# Editing a minibinder against a staphylococcal helix-turn-helix protein

The target is a helix-turn-helix domain-containing protein from Staphylococcus.

Target sequence: MVKDLDKKIGNFLKEKRKEKRITAQKLGKNIGYSQSHISGIENGQKSLPNNKFVQSYLMFIKSNYEEYNQYIDELSDITNGEMQLNKITNITKQKFIEHLDKTTLPFEFNYLNVNEEIETDFYNLRINDLLFHLFDINNEKFYRHIMLTDEDKNNIKMLIDNYFRQKSGIQKNIVEKLNDNKNDVGEILKESQKIENEINILQGE

Starting binder, 82 residues: GLSRRERYRRAERAIERMRRVMEGLDDEDPRLSREDMARLVAALVELARSVPEMRPVADFYALALSSFNPDVFDEYREALRQ

Predicted structure:
């Protein structure tokens, strides 16, 4: 015997599929059910398999996240709260990947403020930042087969900082000598200044 | 226990695994298969356990991934409890 609740849900799904002009065959192929099984559920002749069937059904036919979440609200209404499925969020594939690429870990540092008092601040390093990996206090670091001491790590940091200071300075000199377009010059100088600022903050300058 | 380097390395691998799963999704229909969801949930759990300070970030990612499968957050929470 098919429950009255399953019949209500099946009819709701059928109405929404037809509004989207999606065939039962295309839907069934996409979510792993035969056309006859879909039609049986929609017409109240077969029991609803599980809540995941309803989610897959609606996820396929929705146009956007707002419409899906509206379907979930309507399901709750027609079932008097007996079916309350999870809603979805509004993030795109590309935006999520951007968040993954920007994942950082906190890095604490101390400096003297204008009143000559020690202040603690947080500098978030990217997981793939060289400074994070060089100074991880729980890891021994090697260059080839040479184990790095703390002094080696500090000297390597200074060499890397000096490389970027020199690179920044060279870029500024070249741009100043070739300046025919202030907009292009402005962007290059901003990037060079950003590099110097990052280095000076970490050194406590 | 694991050293901080080993824990952070596991977190990096977890992030990379999630990135690879997401890159493999169809741009026009980025729904998560059952297999892909399981891979993402495992990566989220590893992230949250390996670097406890990143648990709020893992929670956020699990919630955001509900855009591609509504069950991700619940599956992540259950897996984390075990």
């Amino acid at each position: 015997m098919v429950k009255d609740l399953d019949k209500k849900i099946g009819n709701f799904l059928k109405e929404k599929r037809k509004e989207k002009r999606i065939t039962a065959q295309k839907l069934g192929k996409n979510i792993g059910y035969s056309q006859s099984h879909i039609s049986g559920i929609e017409n109240g002749q077969k029991s609803l398999p599980n809540n995941k069937f309803v989610q897959s059904y609606l996820m396929f036919i929705k146009s956007n996240y707002e419409e899906y979440n509206q379907y979930i609200d309507e399901l709750s209404d027609i079932t008097n709260g007996e079916m309350q499925l999870n809603k979805i969020t509004n993030i795109t594939k590309q935006k999520f990947i951007e968040h993954l690429d920007k994942t950082t870990l906190p890095f604490e540092f101390n400096y003297l403020n204008v009143n000559e008092e020690i202040e603690t601040d947080f500098y978030n390093l990217r997981i793939n930042d060289l400074l994070f990996h060089l100074f991880d206090i729980n890891n021994e670091k090697f260059y080839r087969h040479i184990m790095l001491t703390d002094e080696d790590k500090n000297n390597i940091k200074m060499l890397i900082d000096n490389y970027f200071r020199q690179k920044s300075g060279i870029q500024k000199n070249i741009v100043e000598k070739l300046n025919d377009n202030k907009n292009d010059v402005g962007e290059i100088l901003k990037e060079s200044q950003k590099i110097e600022n990052e280095i000076n903050i970490l050194q406590g300058e | 226990g694991l050293s901080r380097r080993e824990r952070y390395r596991r977190a990096e691998r977890a992030i990379e695994r999630m990135r690879r799963v997401m890159e493999g999704l169809d741009d026009e229909d980025p729904r998560l298969s059952r297999e892909d969801m399981a891979r993402l949930v495992a990566a989220l759990v590893e992230l949250a356990r390996s670097v406890p300070e990143m648990r709020p970030v893992a929670d956020f990612y699990a919630l955001a991934l509900s855009s591609f499968n509504p069950d991700v957050f619940d599956e992540y929470r259950e897996a984390l409890r075990q």

All structures and binding outcomes here are computed, not measured.

## Trial 1

Compared with the starting design, the binder carrying arginine 4 to lysine and tyrosine 61 to leucine shows a predicted loss of affinity. Arg4, in helix 1, rests against target Asn138. Tyr61, in helix 3, lies against target Phe96, His99 and Leu100 and hydrogen-bonds to Thr103 and the His99 backbone. Leucine cannot supply those bonds, but the variant cannot be reliably placed, and either edit may be responsible.

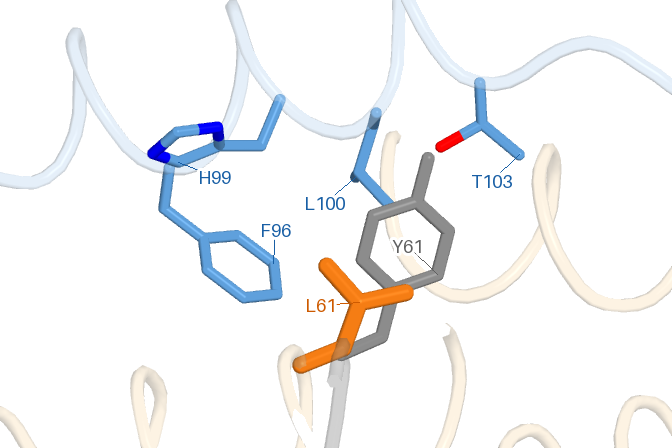
Tyrosine 61 to leucine beside target Phe96, His99, Leu100 and Thr103, with the old side chain gray, the new orange and target residues blue. Each close-up shows one of several predicted models, with close polar atoms joined by dashes; a bond that most other predictions lack is treated as absent in the text.

## Trial 2

Changing alanine 64 to glutamine and aspartate 74 to leucine helps predicted binding. In helix 3, Gln64 gives up alanine's packing against target Ile91 and Phe96 but hydrogen-bonds to the Lys87 backbone and to both backbone and side chain of Thr89. In helix 4, Leu74 trades a hydrogen bond to target Asn86 for contact with Ser56, Met59 and Phe60, a largely greasy patch suited to leucine. The binder shifts, and its Asp59 gains a salt bridge to target Lys52. Both edits enter the running best.

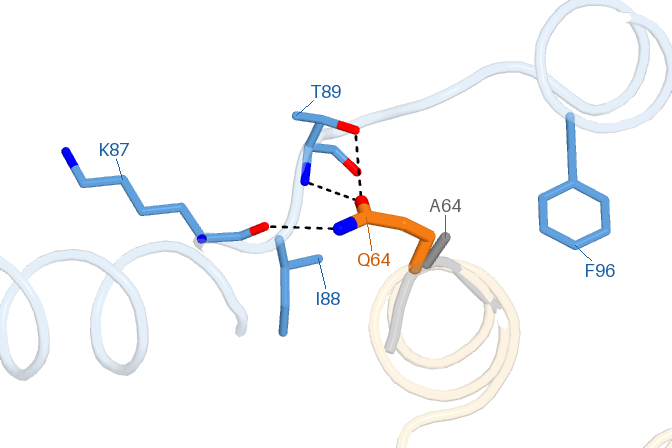
Alanine 64 to glutamine near target Lys87, Thr89 and Phe96, with the old binder laid onto the new pose.

## Trial 3

If the binder is edited by changing arginine 81 to asparagine, it is expected to bind much less strongly. Arg81, in helix 4, hydrogen-bonds to the backbone of target Ile31. Asparagine is probably too short to reach, and no dependable binding arrangement emerges.

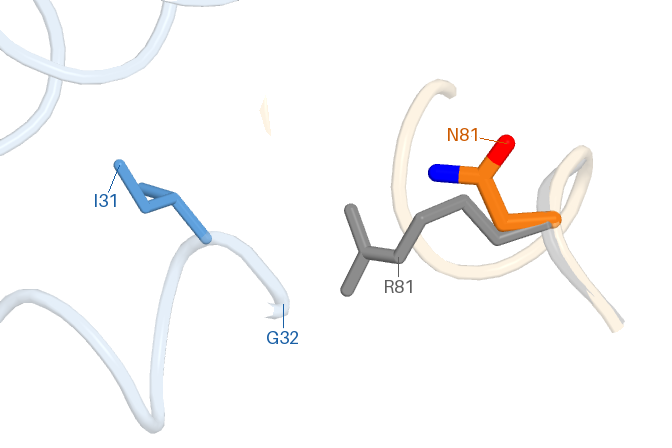
Arginine 81 to asparagine near target Ile31 and Gly32, with the variant laid onto the earlier pose.

## Trial 4

Changing aspartate 26 to tyrosine and phenylalanine 73 to glutamate makes for a far worse predicted binder. Asp26, in a loop, only grazes target Lys93, whereas Phe73, in helix 4, covers target Gln55, Ser56 and Met59. Burying a charge there could be costly, although the edits are not separated and the variant's position is uncertain.

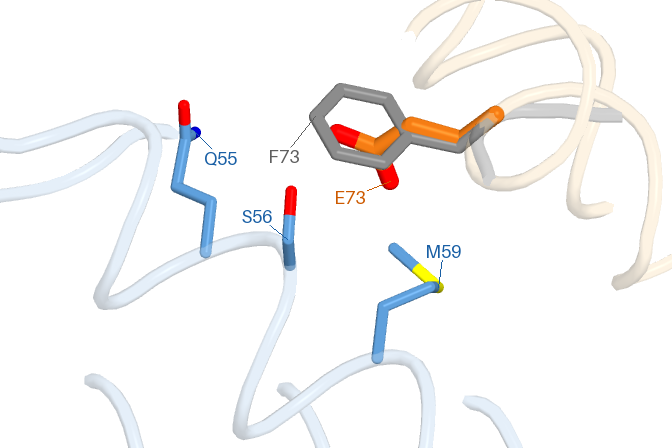
Phenylalanine 73 to glutamate near target Gln55, Ser56 and Met59, with the variant laid onto the earlier pose.

## Trial 5

Against the running best, the binder carrying tyrosine 8 to alanine and glutamine 64 to threonine shows a computed loss of affinity. Alanine in helix 1 loses the tyrosine's contacts with target Leu105, Phe122 and Asn124. Thr64 touches target Ile91 and Phe96 but lacks glutamine's bonds to Lys87 and Thr89. Either loss could matter.

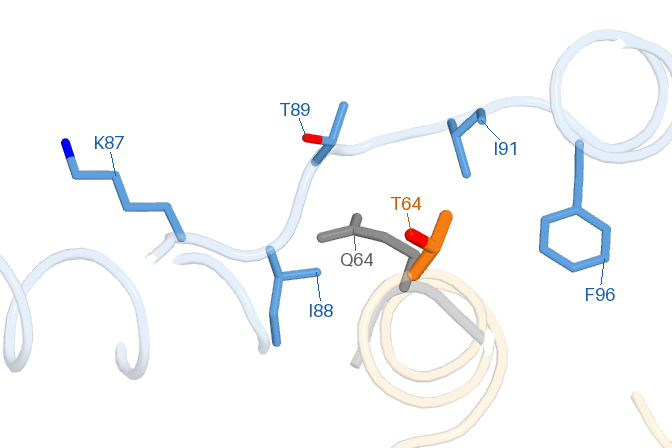
Glutamine 64 to threonine beside target Lys87, Thr89, Ile91 and Phe96.

## Trial 6

Changing phenylalanine 73 to tyrosine and arginine 77 to leucine hurts predicted binding. Both sit in helix 4. Tyr73 keeps target Met59 but loses Gln55 and Ser56, while Leu77 brushes target Ser56 instead of lying along Lys52. This helix seems to fit less closely.

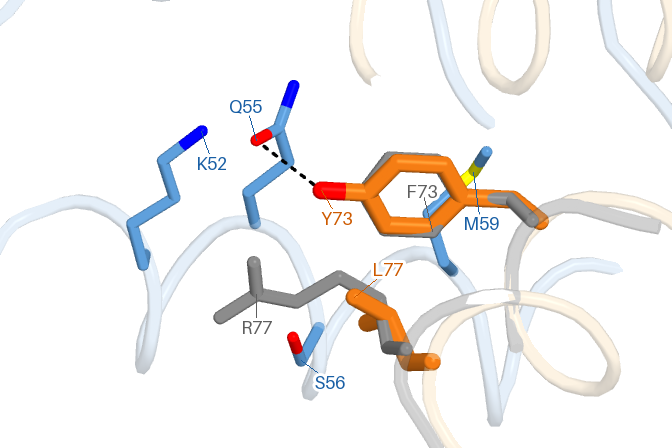
Phenylalanine 73 to tyrosine and arginine 77 to leucine near target Lys52, Gln55, Ser56 and Met59.

## Trial 7

With leucine 65 changed to alanine, the binder is expected to bind much less strongly. Leu65, in helix 3, presses against target Phe96. A methyl group probably leaves a gap beside that ring, and the complex can no longer be modelled reliably.

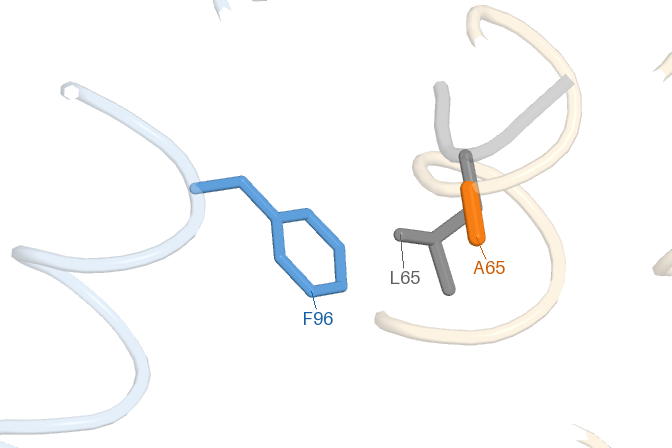
Leucine 65 to alanine beside target Phe96.

## Trial 8

Changing glutamate 12 to valine and arginine 19 to leucine makes for a far worse predicted binder. In helix 1, Glu12 only skims target Thr104 and Leu105, but Arg19 lies against target Ile97 and forms a salt bridge with Asp101. Losing that charge pair is a plausible, unisolated cause. The variant finds no convincing placement.

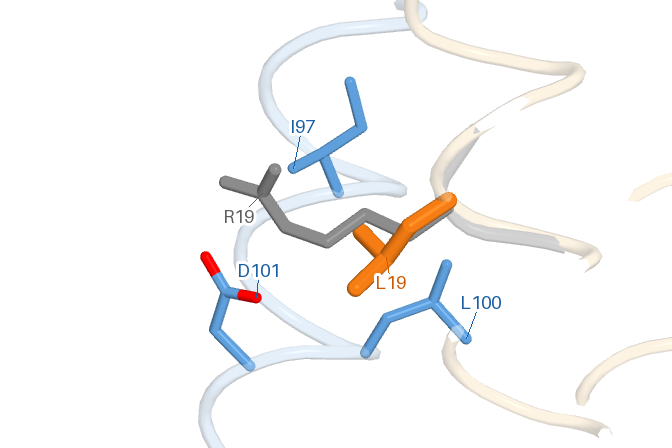
Arginine 19 to leucine near target Ile97, Leu100 and Asp101, with the variant laid onto the earlier pose.

## Trial 9

Compared with the running best, the binder carrying glutamate 78 to arginine shows a predicted gain in affinity. Glu78, in helix 4, has no lasting contact with the target, whereas the longer arginine just reaches target Asn30. So light a touch does not fully explain the gain. Arg78 joins the running best.

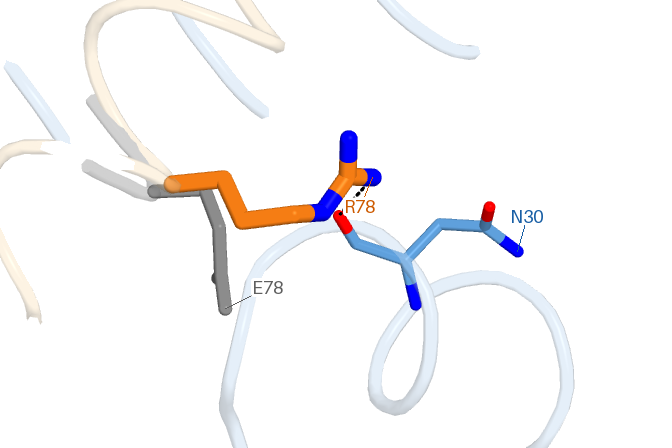
Glutamate 78 to arginine near target Asn30.

## Trial 10

Changing valine 57 to serine and arginine 81 to threonine greatly hurts predicted binding. Ser57, in helix 3, loses valine's faint contact with target Thr103. Thr81 loses arginine's packing against target Ile31 and Gly32 and its bond to the Ile31 backbone, and the binder shifts. Together with trial 3, this suggests that position 81 needs a long hydrogen-bond donor.

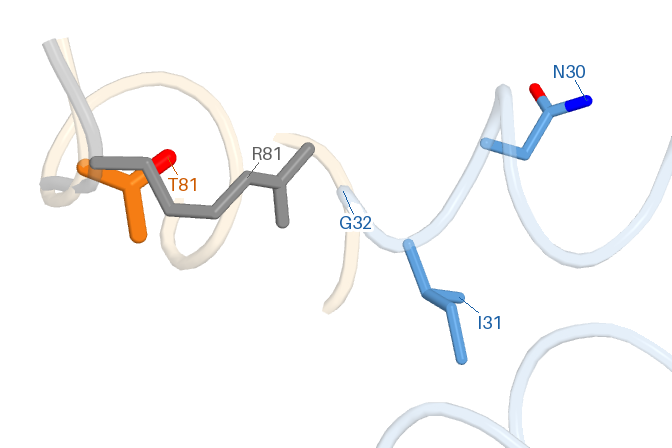
Arginine 81 to threonine near target Asn30, Ile31 and Gly32.

## Trial 11

If aspartate 59 is changed to histidine and leucine 74 to valine, the binder is expected to bind much less strongly. Histidine cannot reproduce the salt bridge from helix 3 to target Lys52, and the shorter valine may underfill the target's Ser56, Met59 and Phe60 patch. Without a trustworthy model of the complex, both explanations remain tentative.

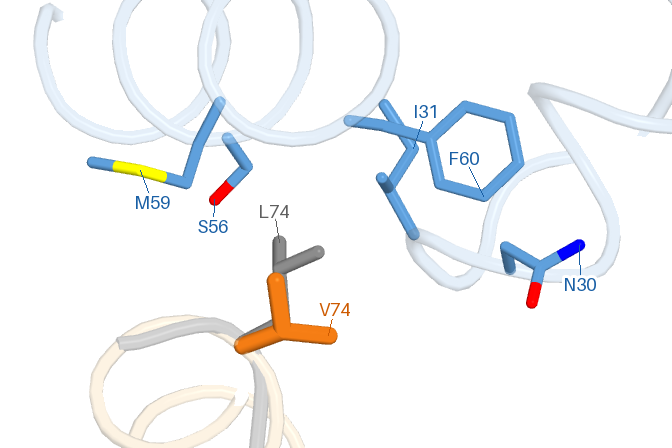
Leucine 74 to valine near target Ser56, Met59 and Phe60, with the variant laid onto the earlier pose.

## Trial 12

Changing glutamate 53 to glycine makes for a worse predicted binder. Glu53, in helix 3, touches target Ile127, and glycine loses that contact. Its flexibility may also loosen the helix.

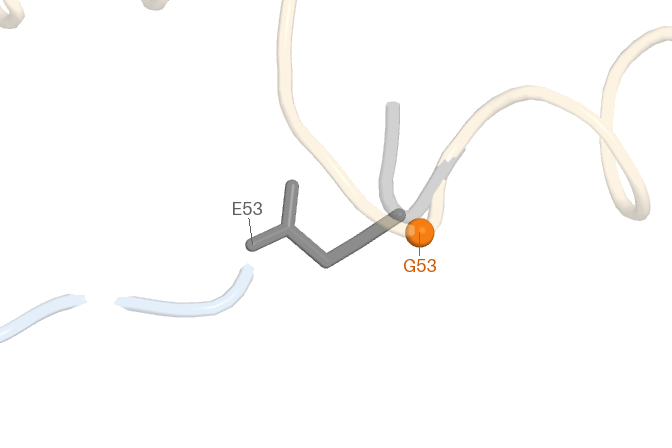
Glutamate 53 to glycine, with the old binder laid onto the new pose and no target residue close enough to draw.

## Trial 13

Against the running best, the binder carrying tyrosine 61 to phenylalanine shows a computed loss of affinity. The ring still meets target Phe96, His99 and Leu100, but the hydrogen bonds to Thr103 and the His99 backbone disappear. Since only the hydroxyl is removed, those bonds probably contribute beyond the ring's packing.

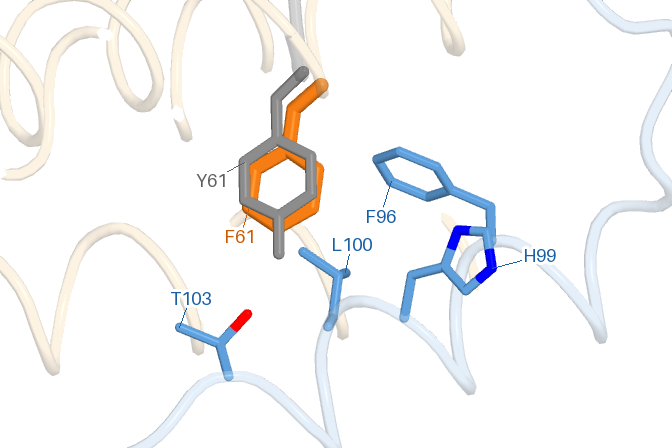
Tyrosine 61 to phenylalanine beside target Phe96, His99, Leu100 and Thr103.

## Trial 14

Changing alanine 38 to arginine and glutamine 64 to alanine hurts predicted binding. Position 38, in helix 2, makes no sustained target contact with either residue. Ala64 touches target Phe96 but loses the bonds to Lys87 and Thr89, making it the likelier, though unproven, cause.

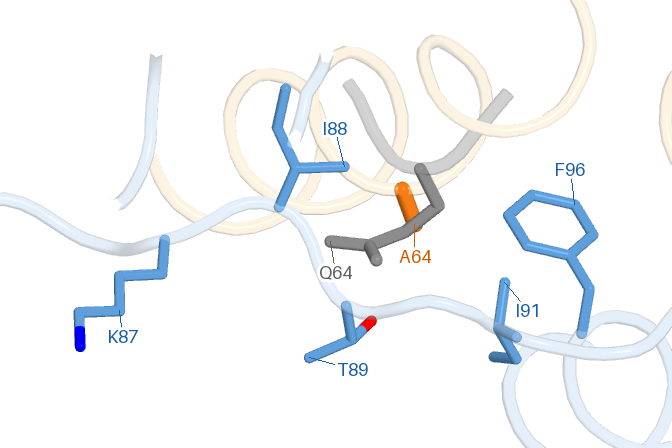
Glutamine 64 to alanine beside target Lys87, Thr89 and Phe96.

## Trial 15

With leucine 40 changed to methionine and serine 66 to valine, the binder is expected to bind more strongly. Position 40, in helix 2, has no persistent target contact before or after. In helix 3, valine settles against target Met59 and Ile88, which serine only grazes. This hydrophobic match may explain the gain, though Met40 could act indirectly. Both edits enter the running best.

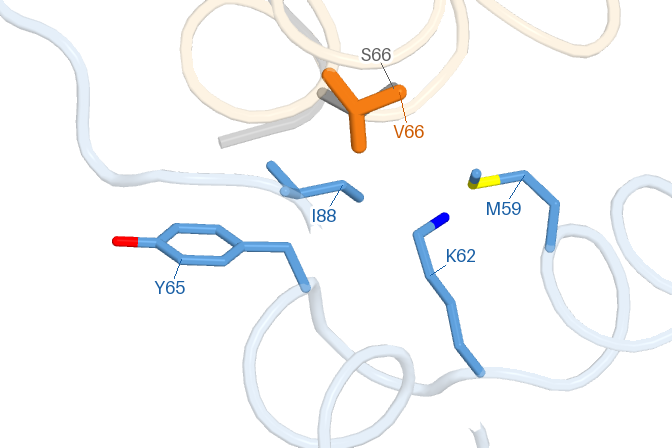
Serine 66 to valine beside target Met59, Lys62, Tyr65 and Ile88.

## Trial 16

Changing methionine 22 to phenylalanine and methionine 54 to tyrosine leaves predicted binding about the same. Phe22, in helix 1, keeps contact with target Phe96 and Ile97 and adds Lys93. Tyr54, in helix 3, trades target Leu105 for Ile127 and Thr103, bonding to the latter's backbone. Losses elsewhere, including binder Met18 against target Phe96, may offset these additions. Neither edit is kept.

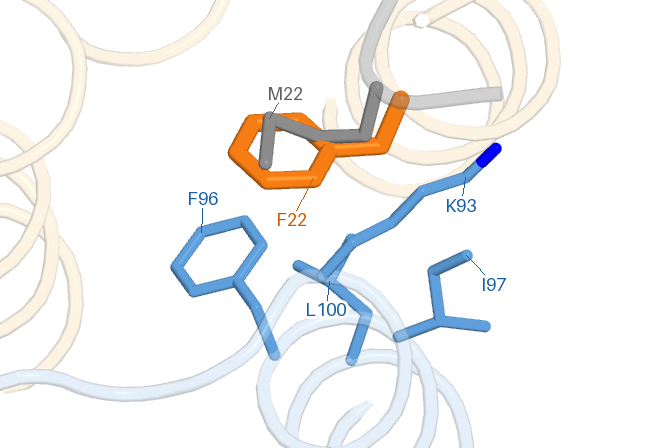
Methionine 22 to phenylalanine beside target Lys93, Phe96, Ile97 and Leu100.

## Trial 17

Compared with the running best, the binder carrying methionine 22 to phenylalanine and serine 50 to leucine shows essentially no change in predicted affinity. Phe22 again adds target Lys93 while binder Met18 loses target Phe96. Position 50, in helix 2, stays out of the interface. The ring seems tolerated without benefit, and the running best stands.

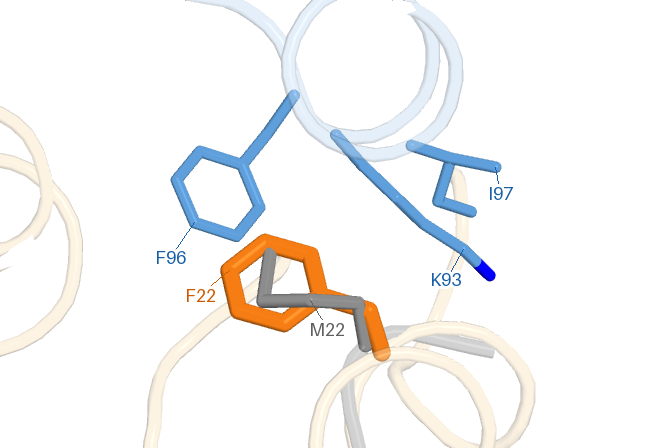
Methionine 22 to phenylalanine near target Lys93, Phe96 and Ile97, with the old binder laid onto the new pose.

## Trial 18

Changing glutamine 64 to serine greatly hurts predicted binding. Ser64 touches target Phe96 but makes none of glutamine's bonds to Lys87 and Thr89, and neighboring binder Leu63 loses target Tyr68 and Ile88. This lone edit suggests that polarity without reach is insufficient, consistent with the threonine and alanine variants.

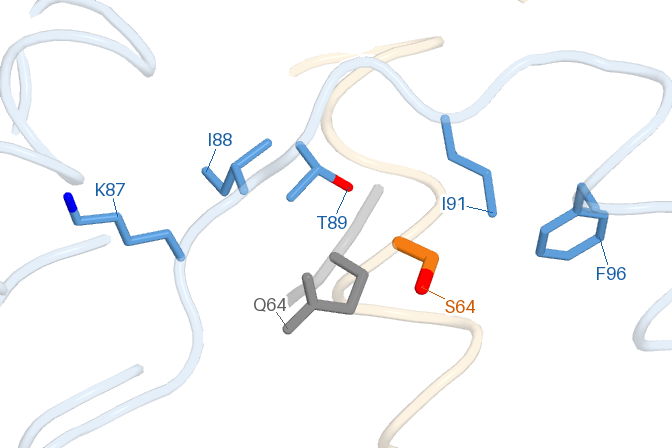
Glutamine 64 to serine beside target Lys87, Thr89 and Phe96.

## What the target wants from a binder

The overall best comes from trial 15 and carries Met40, Gln64, Val66, Leu74 and Arg78. It is predicted to bind far better than the starting design, with a confidently modelled interface in which Arg78 hydrogen-bonds to the backbone of target Asn30.

Final binder: GLSRRERYRRAERAIERMRRVMEGLDDEDPRLSREDMARMVAALVELARSVPEMRPVADFYALQLVSFNPDVFLEYRRALRQ

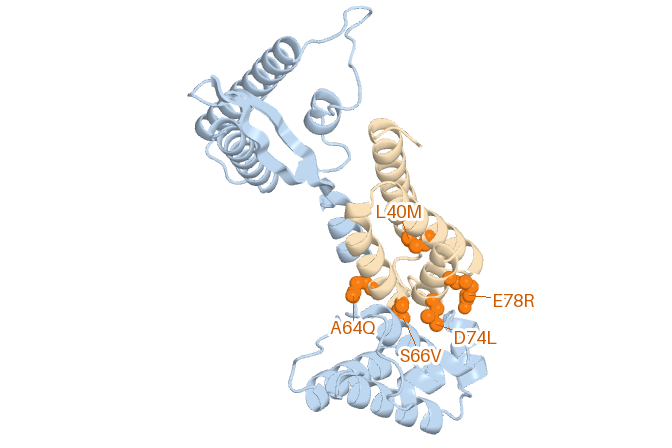
The final complex, with the target pale blue, the binder pale orange and side chains that differ from the start as orange spheres.

The predictions favor hydrophobic cover over two target patches. Around target Phe96 and Leu100, the binder supplies Tyr61, Leu65 and methionine or phenylalanine at 22. Around target Met59, it supplies Val66, Phe73 and Leu74.

They also favor polar groups that reach the target's backbone: the Tyr61 hydroxyl, the Gln64 amide and arginines at 78 and 81. Binder Arg19 and Asp59 complement target Asp101 and Lys52, although their support, like that for positions 66, 73 and 74, comes from paired edits.

The predictions most clearly disfavor shortening binder side chains at 64, 65 or 81, removing the hydroxyl at 61 and placing glycine at 53. More tentatively, they argue against breaking the salt bridges or putting a charge at 73.